# Minibinder variants against a bacterial DNA alkylation repair enzyme

The target was a bacterial DNA alkylation repair enzyme.

Target sequence: MNFAKIQDMKKALPIIDEWLENDNPNTRRAVTEGLRIWTSRPYFKDNPNEAIRRIVALKEDPSEYVRKSVGNALRDISKKFPELIKDELNNWKLESKEINQVYKLASKLIN

Starting binder sequence: MSLKERIEDVERRAQGLSKRVIGSKIALELALLALKNAYSSGKIKRAEEIVEETEFHVSKEEKEDQ

A model of the two together, with the target as the first chain:
Amino acid sequence: MNFAKIQDMKKALPIIDEWLENDNPNTRRAVTEGLRIWTSRPYFKDNPNEAIRRIVALKEDPSEYVRKSVGNALRDISKKFPELIKDELNNWKLESKEINQVYKLASKLIN
Amino acid sequence: MSLKERIEDVERRAQGLSKRVIGSKIALELALLALKNAYSSGKIKRAEEIVEETEFHVSKEEKEDQ
């Protein structure tokens, strides 16, 4: 697999975290969507919460485009890890329009 | 350059970075996966936005890798 050994991945994670906090929402979207795809790959397949917690950190992002990417990513992850996403969503306080938008997308495949 | 050519170019440039920046190479692989998925799904505007950001980041790493 072209995705690195755990040692190399540890070098990537700080950079991924910097990109998740980048001022440009298009960078935050790219990383969020990449993490969604990587949940089927060896590191995040074995460590799904590492991908989920990073994506969830953006659930109230000021950009609607980032929030849609978050919601879609959690929805897709729920196909493989429904109980993890259900447990995460049950912890949310749905107090804003922004988080309700994400919740609606994320829970689409969960009853 | 076409969108497809831009995607191929930025991928080639990311792969050309030395192992000294392996963390950045792996992070760029993450963005490239998102980019290719958007392109193959016909989300052209989305793919254009990602390729622009990926080009920015790969250019930054190329400068640091000199």

All structures and outcomes here were computed predictions, and no affinity was measured.

## The middle of the binder's helices 2 and 3

With Ile50Phe, the binder was predicted to bind far more tightly than the starting design. On helix 3, Ile50 had only grazed target Ala30 and Glu33, whereas phenylalanine packed against both and against Arg29. The ring probably filled space that isoleucine left open, outweighing the loss of binder Arg46's packing on target Arg29. This variant became the parent sequence.

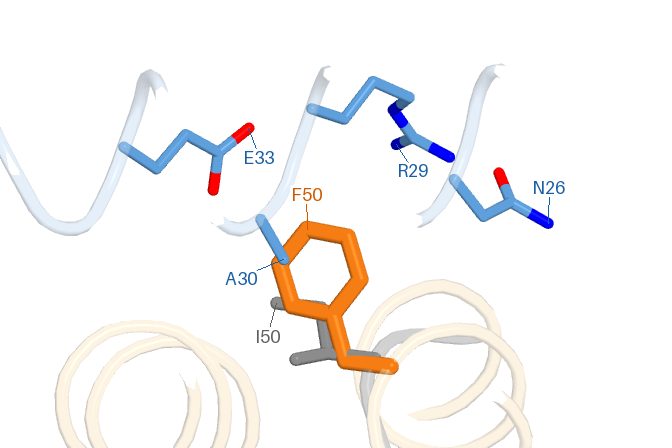
Ile50Phe is shown with the old side chain in gray, the new one in orange, and target Asn26, Arg29, Ala30 and Glu33 in blue. Dashes in these pictures mark polar contacts in a single prediction; the discussion ignores those that don't recur across predictions.

What Glu29Leu and Leu30Phe produced was weaker predicted binding, and neither was kept. On helix 2, position 29 made no steady target contact in either form. Leu30 had nestled among target Ile16, Val31, Gly34, Leu35 and Trp38; phenylalanine lost Val31 and reached Met9 and Phe44, while binder Ile26 lost target Trp38. The ring may have been too bulky for this nonpolar pocket.

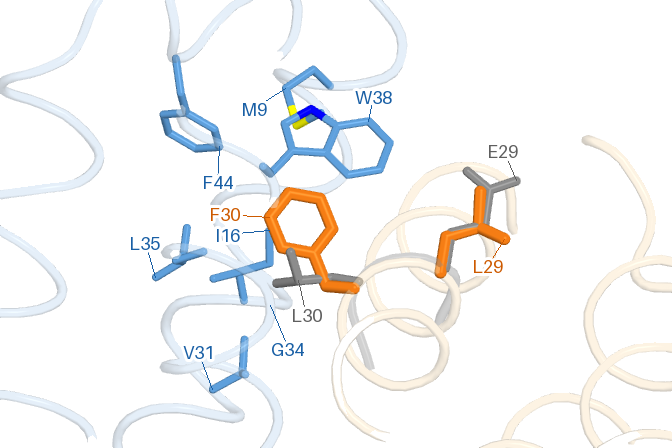
Leu30Phe and Glu29Leu are shown with target residues including Met9, Val31, Trp38 and Phe44.

After Arg46Ile and Phe50Leu, the modelled binder held the target far more loosely than the parent sequence did. Ile46 gave up arginine's salt bridge to target Glu33, and Leu50 kept only target Ala30 among the ring's partners. Either loss could have contributed, and the parent sequence retained Arg46 and Phe50.

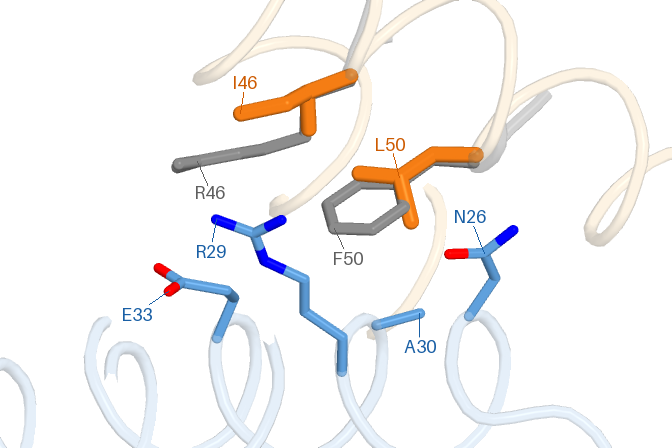
Phe50Leu and Arg46Ile are shown with target Asn26, Arg29, Ala30 and Glu33.

With Gly23Pro and His57Phe, the binder was predicted to bind far less tightly, and the pair was dropped. Gly23 had brushed target Lys11, Ala12 and Ile15, while proline rested on Lys11 alone. Phe57 preserved histidine's packing against target Trp19 and Thr27 but lost its hydrogen bond to Thr27. Proline, lacking a backbone amide hydrogen, may also have disturbed helix 2.

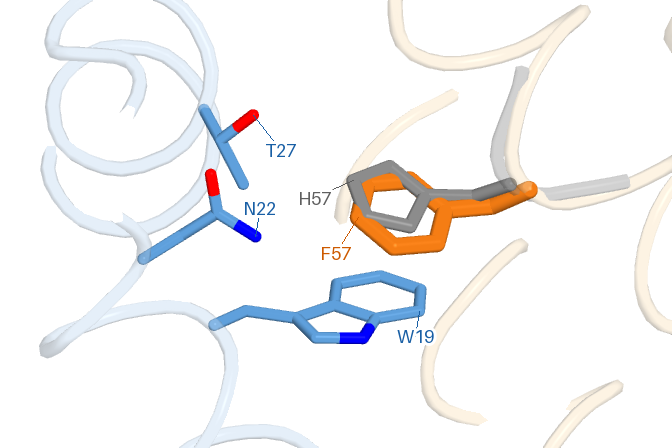
His57Phe is shown with target Trp19, Asn22 and Thr27.

Leu33Ser and Glu53Val together produced much tighter predicted binding. Leu33 had lain against target Ile37, Trp38 and Arg41; serine kept Ile37 and hydrogen-bonded to Trp38, which binder Glu29 now also touched. Val53 gave up glutamate's hydrogen bonds to target Asn24 and Thr27 and packed against Asn26 and Thr27. The new hydrogen bond may have helped, as may removing a partly buried charge, but the mutations were not tested apart. Both joined Phe50 in the parent sequence.

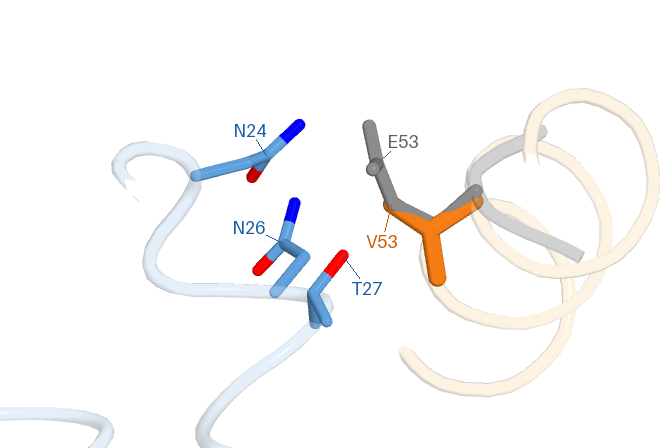
Glu53Val is shown with target Asn24, Asn26 and Thr27.

## Helix 2 and the target's nonpolar pocket

After Ile22Lys and Leu30Tyr, the binder was expected to hold on more loosely than the parent sequence, which stayed unchanged. Position 22 still touched target Asp8, with no salt bridge from the lysine. Tyr30, like phenylalanine before it, traded target Val31 for Met9 and Phe44. Binder Ile26 lost target Met9 and Trp38, and binder Glu29 also lost Trp38, again suggesting that a ring here displaced its neighbours.

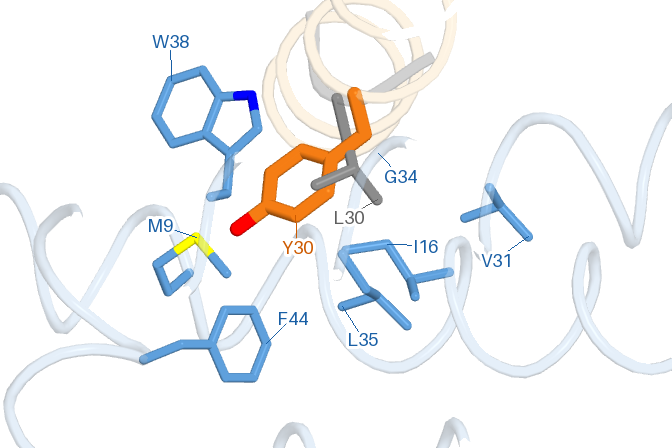
Leu30Tyr is shown with target residues including Met9, Val31, Trp38 and Phe44.

With Ala34Leu, the binder was predicted to bind far less tightly, so alanine stayed. Leucine touched the same target residues, Ala30 and Glu33, but binder Leu30 lost target Ile16 and Val31, and binder Glu29 lost target Trp38. New contacts elsewhere with target Lys11 and Trp19 did not compensate. The larger side chain probably wedged helix 2 out of its close fit.

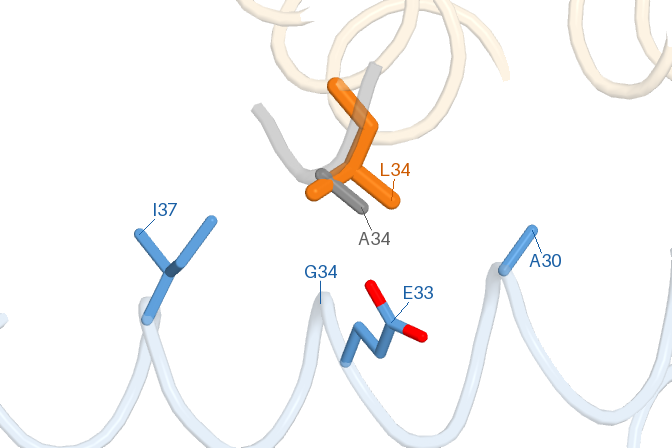
Ala34Leu is shown with target Ala30, Glu33, Gly34 and Ile37.

What Ala27Val and Leu30Ser produced was weaker computed binding, and both were set aside. Val27 added target Ala12 and Ile16 to alanine's contacts with Ile15 and Trp19. Ser30, however, reached only target Gly34 and Leu35, and binder Ile26 and Glu29 both lost target Trp38. A small polar side chain was probably a poor match for the pocket.

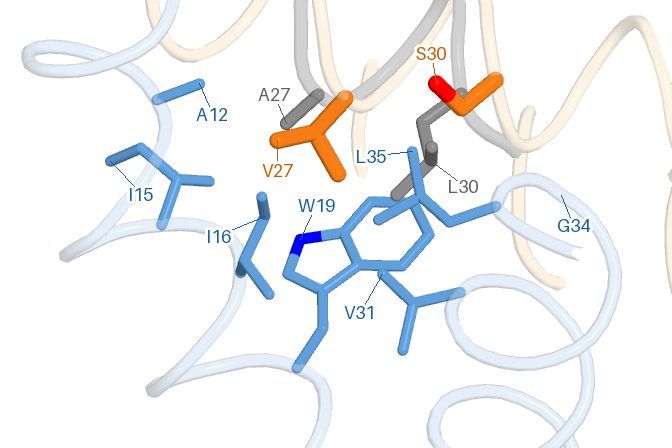
Leu30Ser and Ala27Val are shown with target residues including Ala12, Ile16, Trp19, Gly34 and Leu35.

## Around target Trp19 and Arg29

After Leu28Tyr and His57Asn, the modelled binder gripped the target more loosely than the parent sequence did. Tyr28 lay against target Trp19 as leucine had, but Asn57 lost Trp19 and the hydrogen bond to target Thr27, which it now scarcely reached. Binder Val53 also lost Thr27. Removing the ring at position 57 was a plausible cause, and neither mutation was kept.

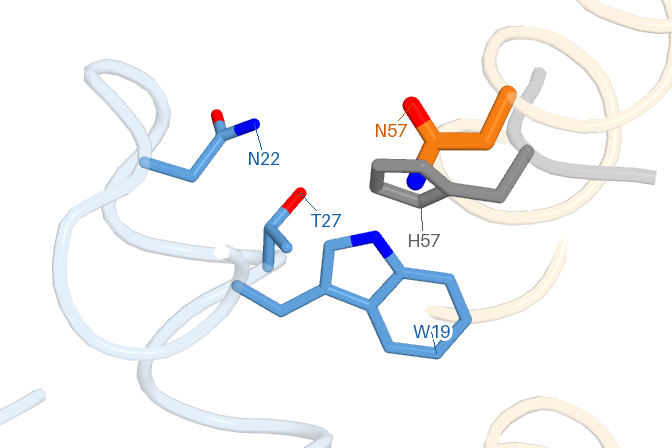
His57Asn is shown with target Trp19, Asn22 and Thr27.

With Phe56Tyr and His57Phe, the binder was predicted to bind about as tightly as before, and the parent sequence stood. Neither residue at position 56 made steady contact with the target. Phe57 covered target Trp19 and Thr27 without histidine's hydrogen bond, suggesting that ring packing could suffice there.

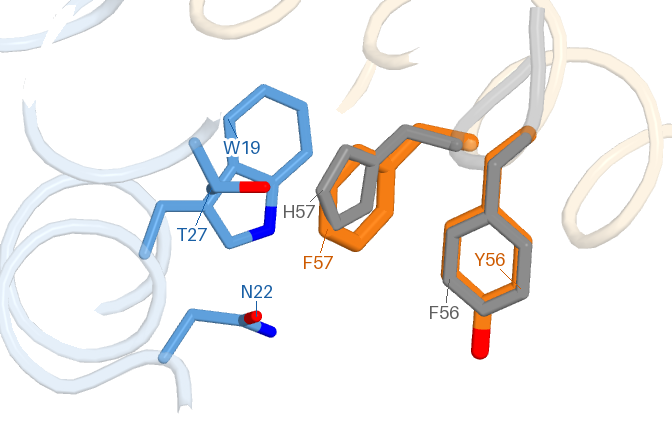
His57Phe and Phe56Tyr are shown with target Trp19, Asn22 and Thr27.

Arg46Lys and Glu49Gln left predicted binding essentially unaltered and were not carried forward. Lys46 preserved the salt bridge to target Glu33 and still sat near the like charge of target Arg29. Gln49 stayed against target Asn26 and replaced glutamate's salt bridge to Arg29 with a hydrogen bond. Keeping both polar pairings in some form probably explained the tolerance.

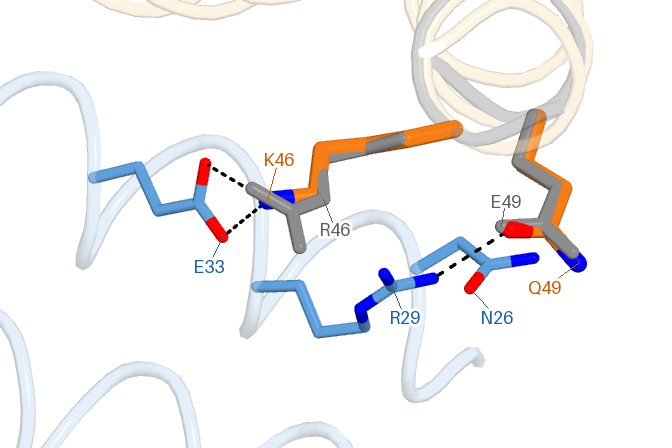
Arg46Lys and Glu49Gln are shown with target Asn26, Arg29 and Glu33.

After Ala27Leu, the binder was expected to hold on about as tightly as the parent sequence, which kept alanine. Leucine added target Ile16 to the existing contacts with Ile15 and Trp19, and binder Ala31 and Val53 gained Trp19. Meanwhile, binder Leu30 lost target Ile16, binder Ala34 lost target Ala30, and binder His57 lost its hydrogen bond. Gains and losses seemed to cancel.

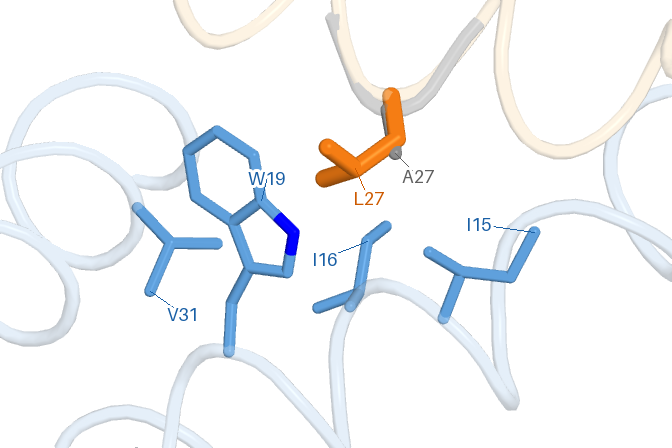
Ala27Leu is shown with target Ile15, Ile16, Trp19 and Val31.

With His57Phe alone, the binder was predicted to bind about as tightly as before, and histidine was retained. The new ring again lay against target Trp19 and Thr27 without a hydrogen bond. This neutral result pointed to proline as the likelier cause of the large loss with Gly23Pro and His57Phe, although that pair had a different parent sequence.

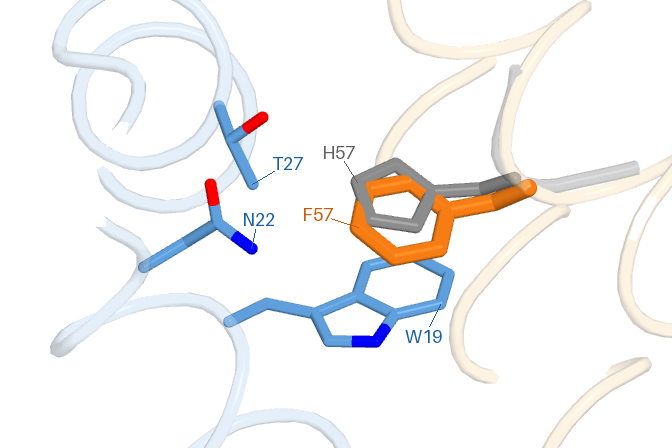
His57Phe is shown with target Trp19, Asn22 and Thr27.

## Around target Trp38 and Thr27, and the periphery

What Ile22Lys and Ser33Trp produced was far weaker predicted binding, and both were discarded. Lys22 remained against target Asp8. Trp33 touched target Ile37, Trp38 and Arg41, as the original leucine had, and lost serine's hydrogen bond to Trp38. A small polar residue may have suited this spot better, though a cost from Lys22 could not be excluded.

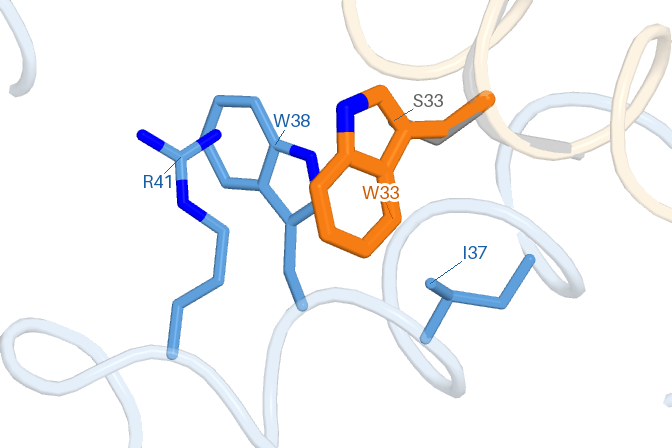
Ser33Trp is shown with target Ile37, Trp38 and Arg41.

After Val53Tyr, the modelled binder held the target more loosely than the parent sequence did, so valine stayed. Tyrosine kept target Thr27 but lost Asn26, and binder His57 lost both its packing and its hydrogen bond with Thr27. The large ring probably crowded this neighbour, one helical turn away.

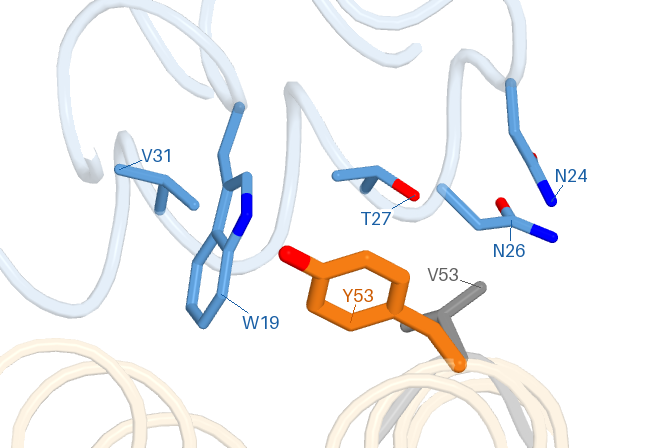
Val53Tyr is shown with target Trp19, Asn24, Asn26, Thr27 and Val31.

With Glu29Pro and Leu30Lys, the binder was predicted to bind far less tightly, and the pair was dropped. The variant could not be placed reliably on the target, so its contacts were unknown. Proline may have disrupted helix 2 where glutamate had touched target Trp38, and lysine would have brought a charge into leucine's nonpolar pocket.

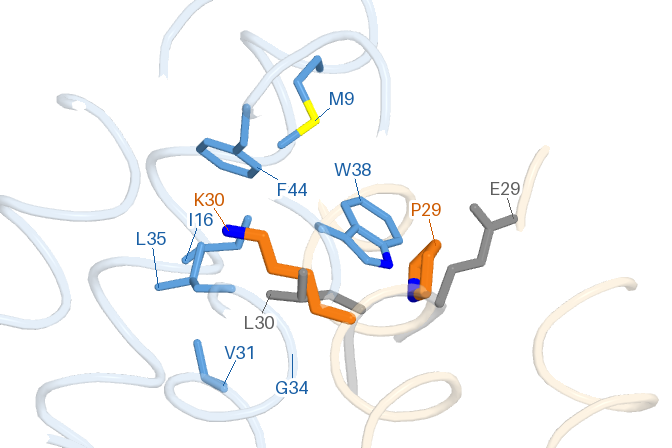
Leu30Lys and Glu29Pro are laid onto the parent sequence's pose, with target residues including Ile16, Val31, Leu35 and Trp38.

Leu30Val produced essentially unaltered computed binding and was not adopted. Valine kept target Gly34 and Trp38 but lost Ile16, Val31 and Leu35, while binder Ser33 gained a hydrogen bond to target Arg41. That bond may have compensated, or the pocket may not have needed complete filling by an aliphatic side chain.

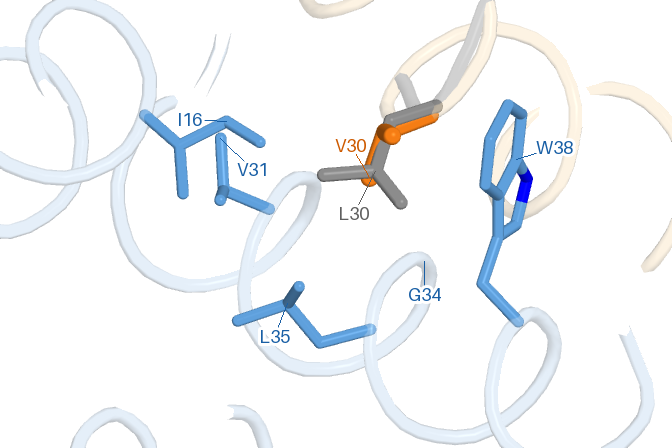
Leu30Val is shown with target Ile16, Val31, Gly34, Leu35 and Trp38.

After Glu29Gln and His57Phe, the binder was expected to hold on about as tightly as the parent sequence, which was retained. Gln29 rested on target Trp38 as glutamate had, suggesting that this contact did not need a charge. Phe57 once more kept the packing against target Trp19 and Thr27 while giving up the hydrogen bond.

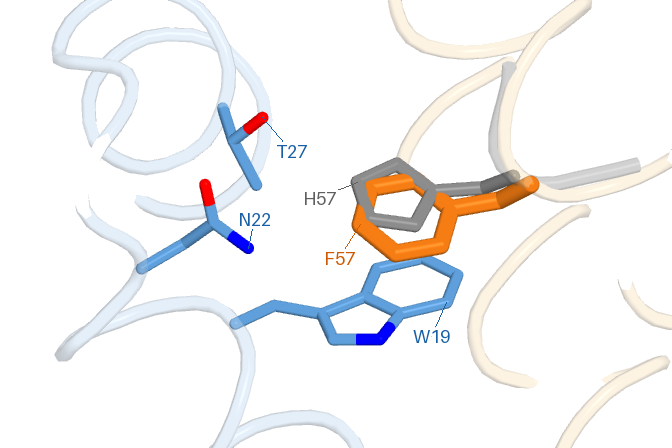
His57Phe is shown with target Trp19, Asn22 and Thr27.

With Ile44Lys, the binder was predicted to bind about as tightly as before, and the mutation was not kept. Neither side chain at this helix 3 position made steady contact with the target, which probably explained why the added charge mattered little.

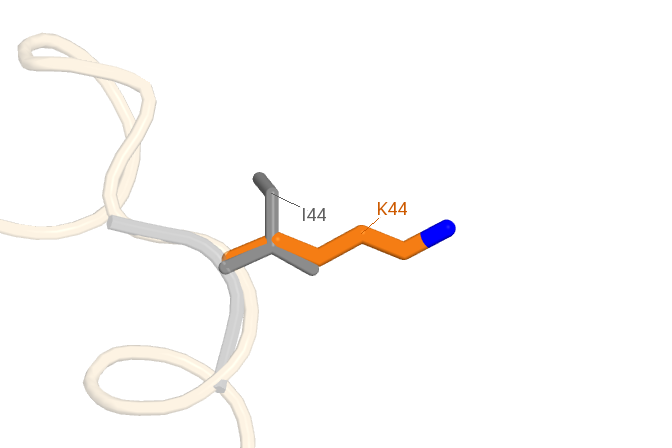
Ile44Lys is shown with no target residue close enough to be drawn.

## The interface as a whole

The best design carried Leu33Ser, Ile50Phe and Glu53Val. It was predicted to bind far more tightly than the starting design, and its interface was modelled with confidence.

Final binder sequence: MSLKERIEDVERRAQGLSKRVIGSKIALELALSALKNAYSSGKIKRAEEFVEVTEFHVSKEEKEDQ

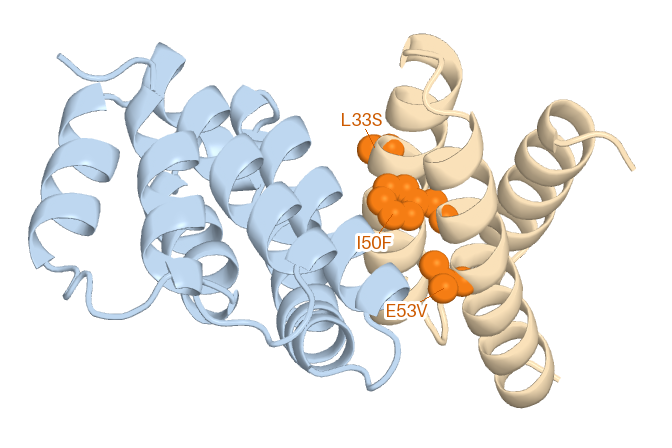
The final complex is shown with the target in pale blue, the binder in pale orange, and side chains that differ from the start as orange spheres.

On the binder's helix 2, the predictions favored an aliphatic residue, leucine or valine, at position 30, facing the pocket beside target Gly34 and Trp38. They also favored a small alanine at 34, while position 27 accepted alanine or leucine. Serine at 33, hydrogen-bonded to target Trp38, was favored together with a compact valine at 53 on helix 3. Elsewhere on that helix, they favored phenylalanine at 50 against target Arg29, Ala30 and Glu33, and a histidine or phenylalanine ring at 57 against target Trp19 and Thr27. Binder positions 46 and 49 tolerated changes that preserved a positive partner for target Glu33 and a polar partner for target Arg29.

The predictions argued directly against leucine at binder position 34 and tyrosine at 53. On the less certain evidence of paired mutations, they also favored avoiding proline within helix 2, aromatic, polar or charged residues at 30, bulk at 33, and the loss of a ring at 50 or 57.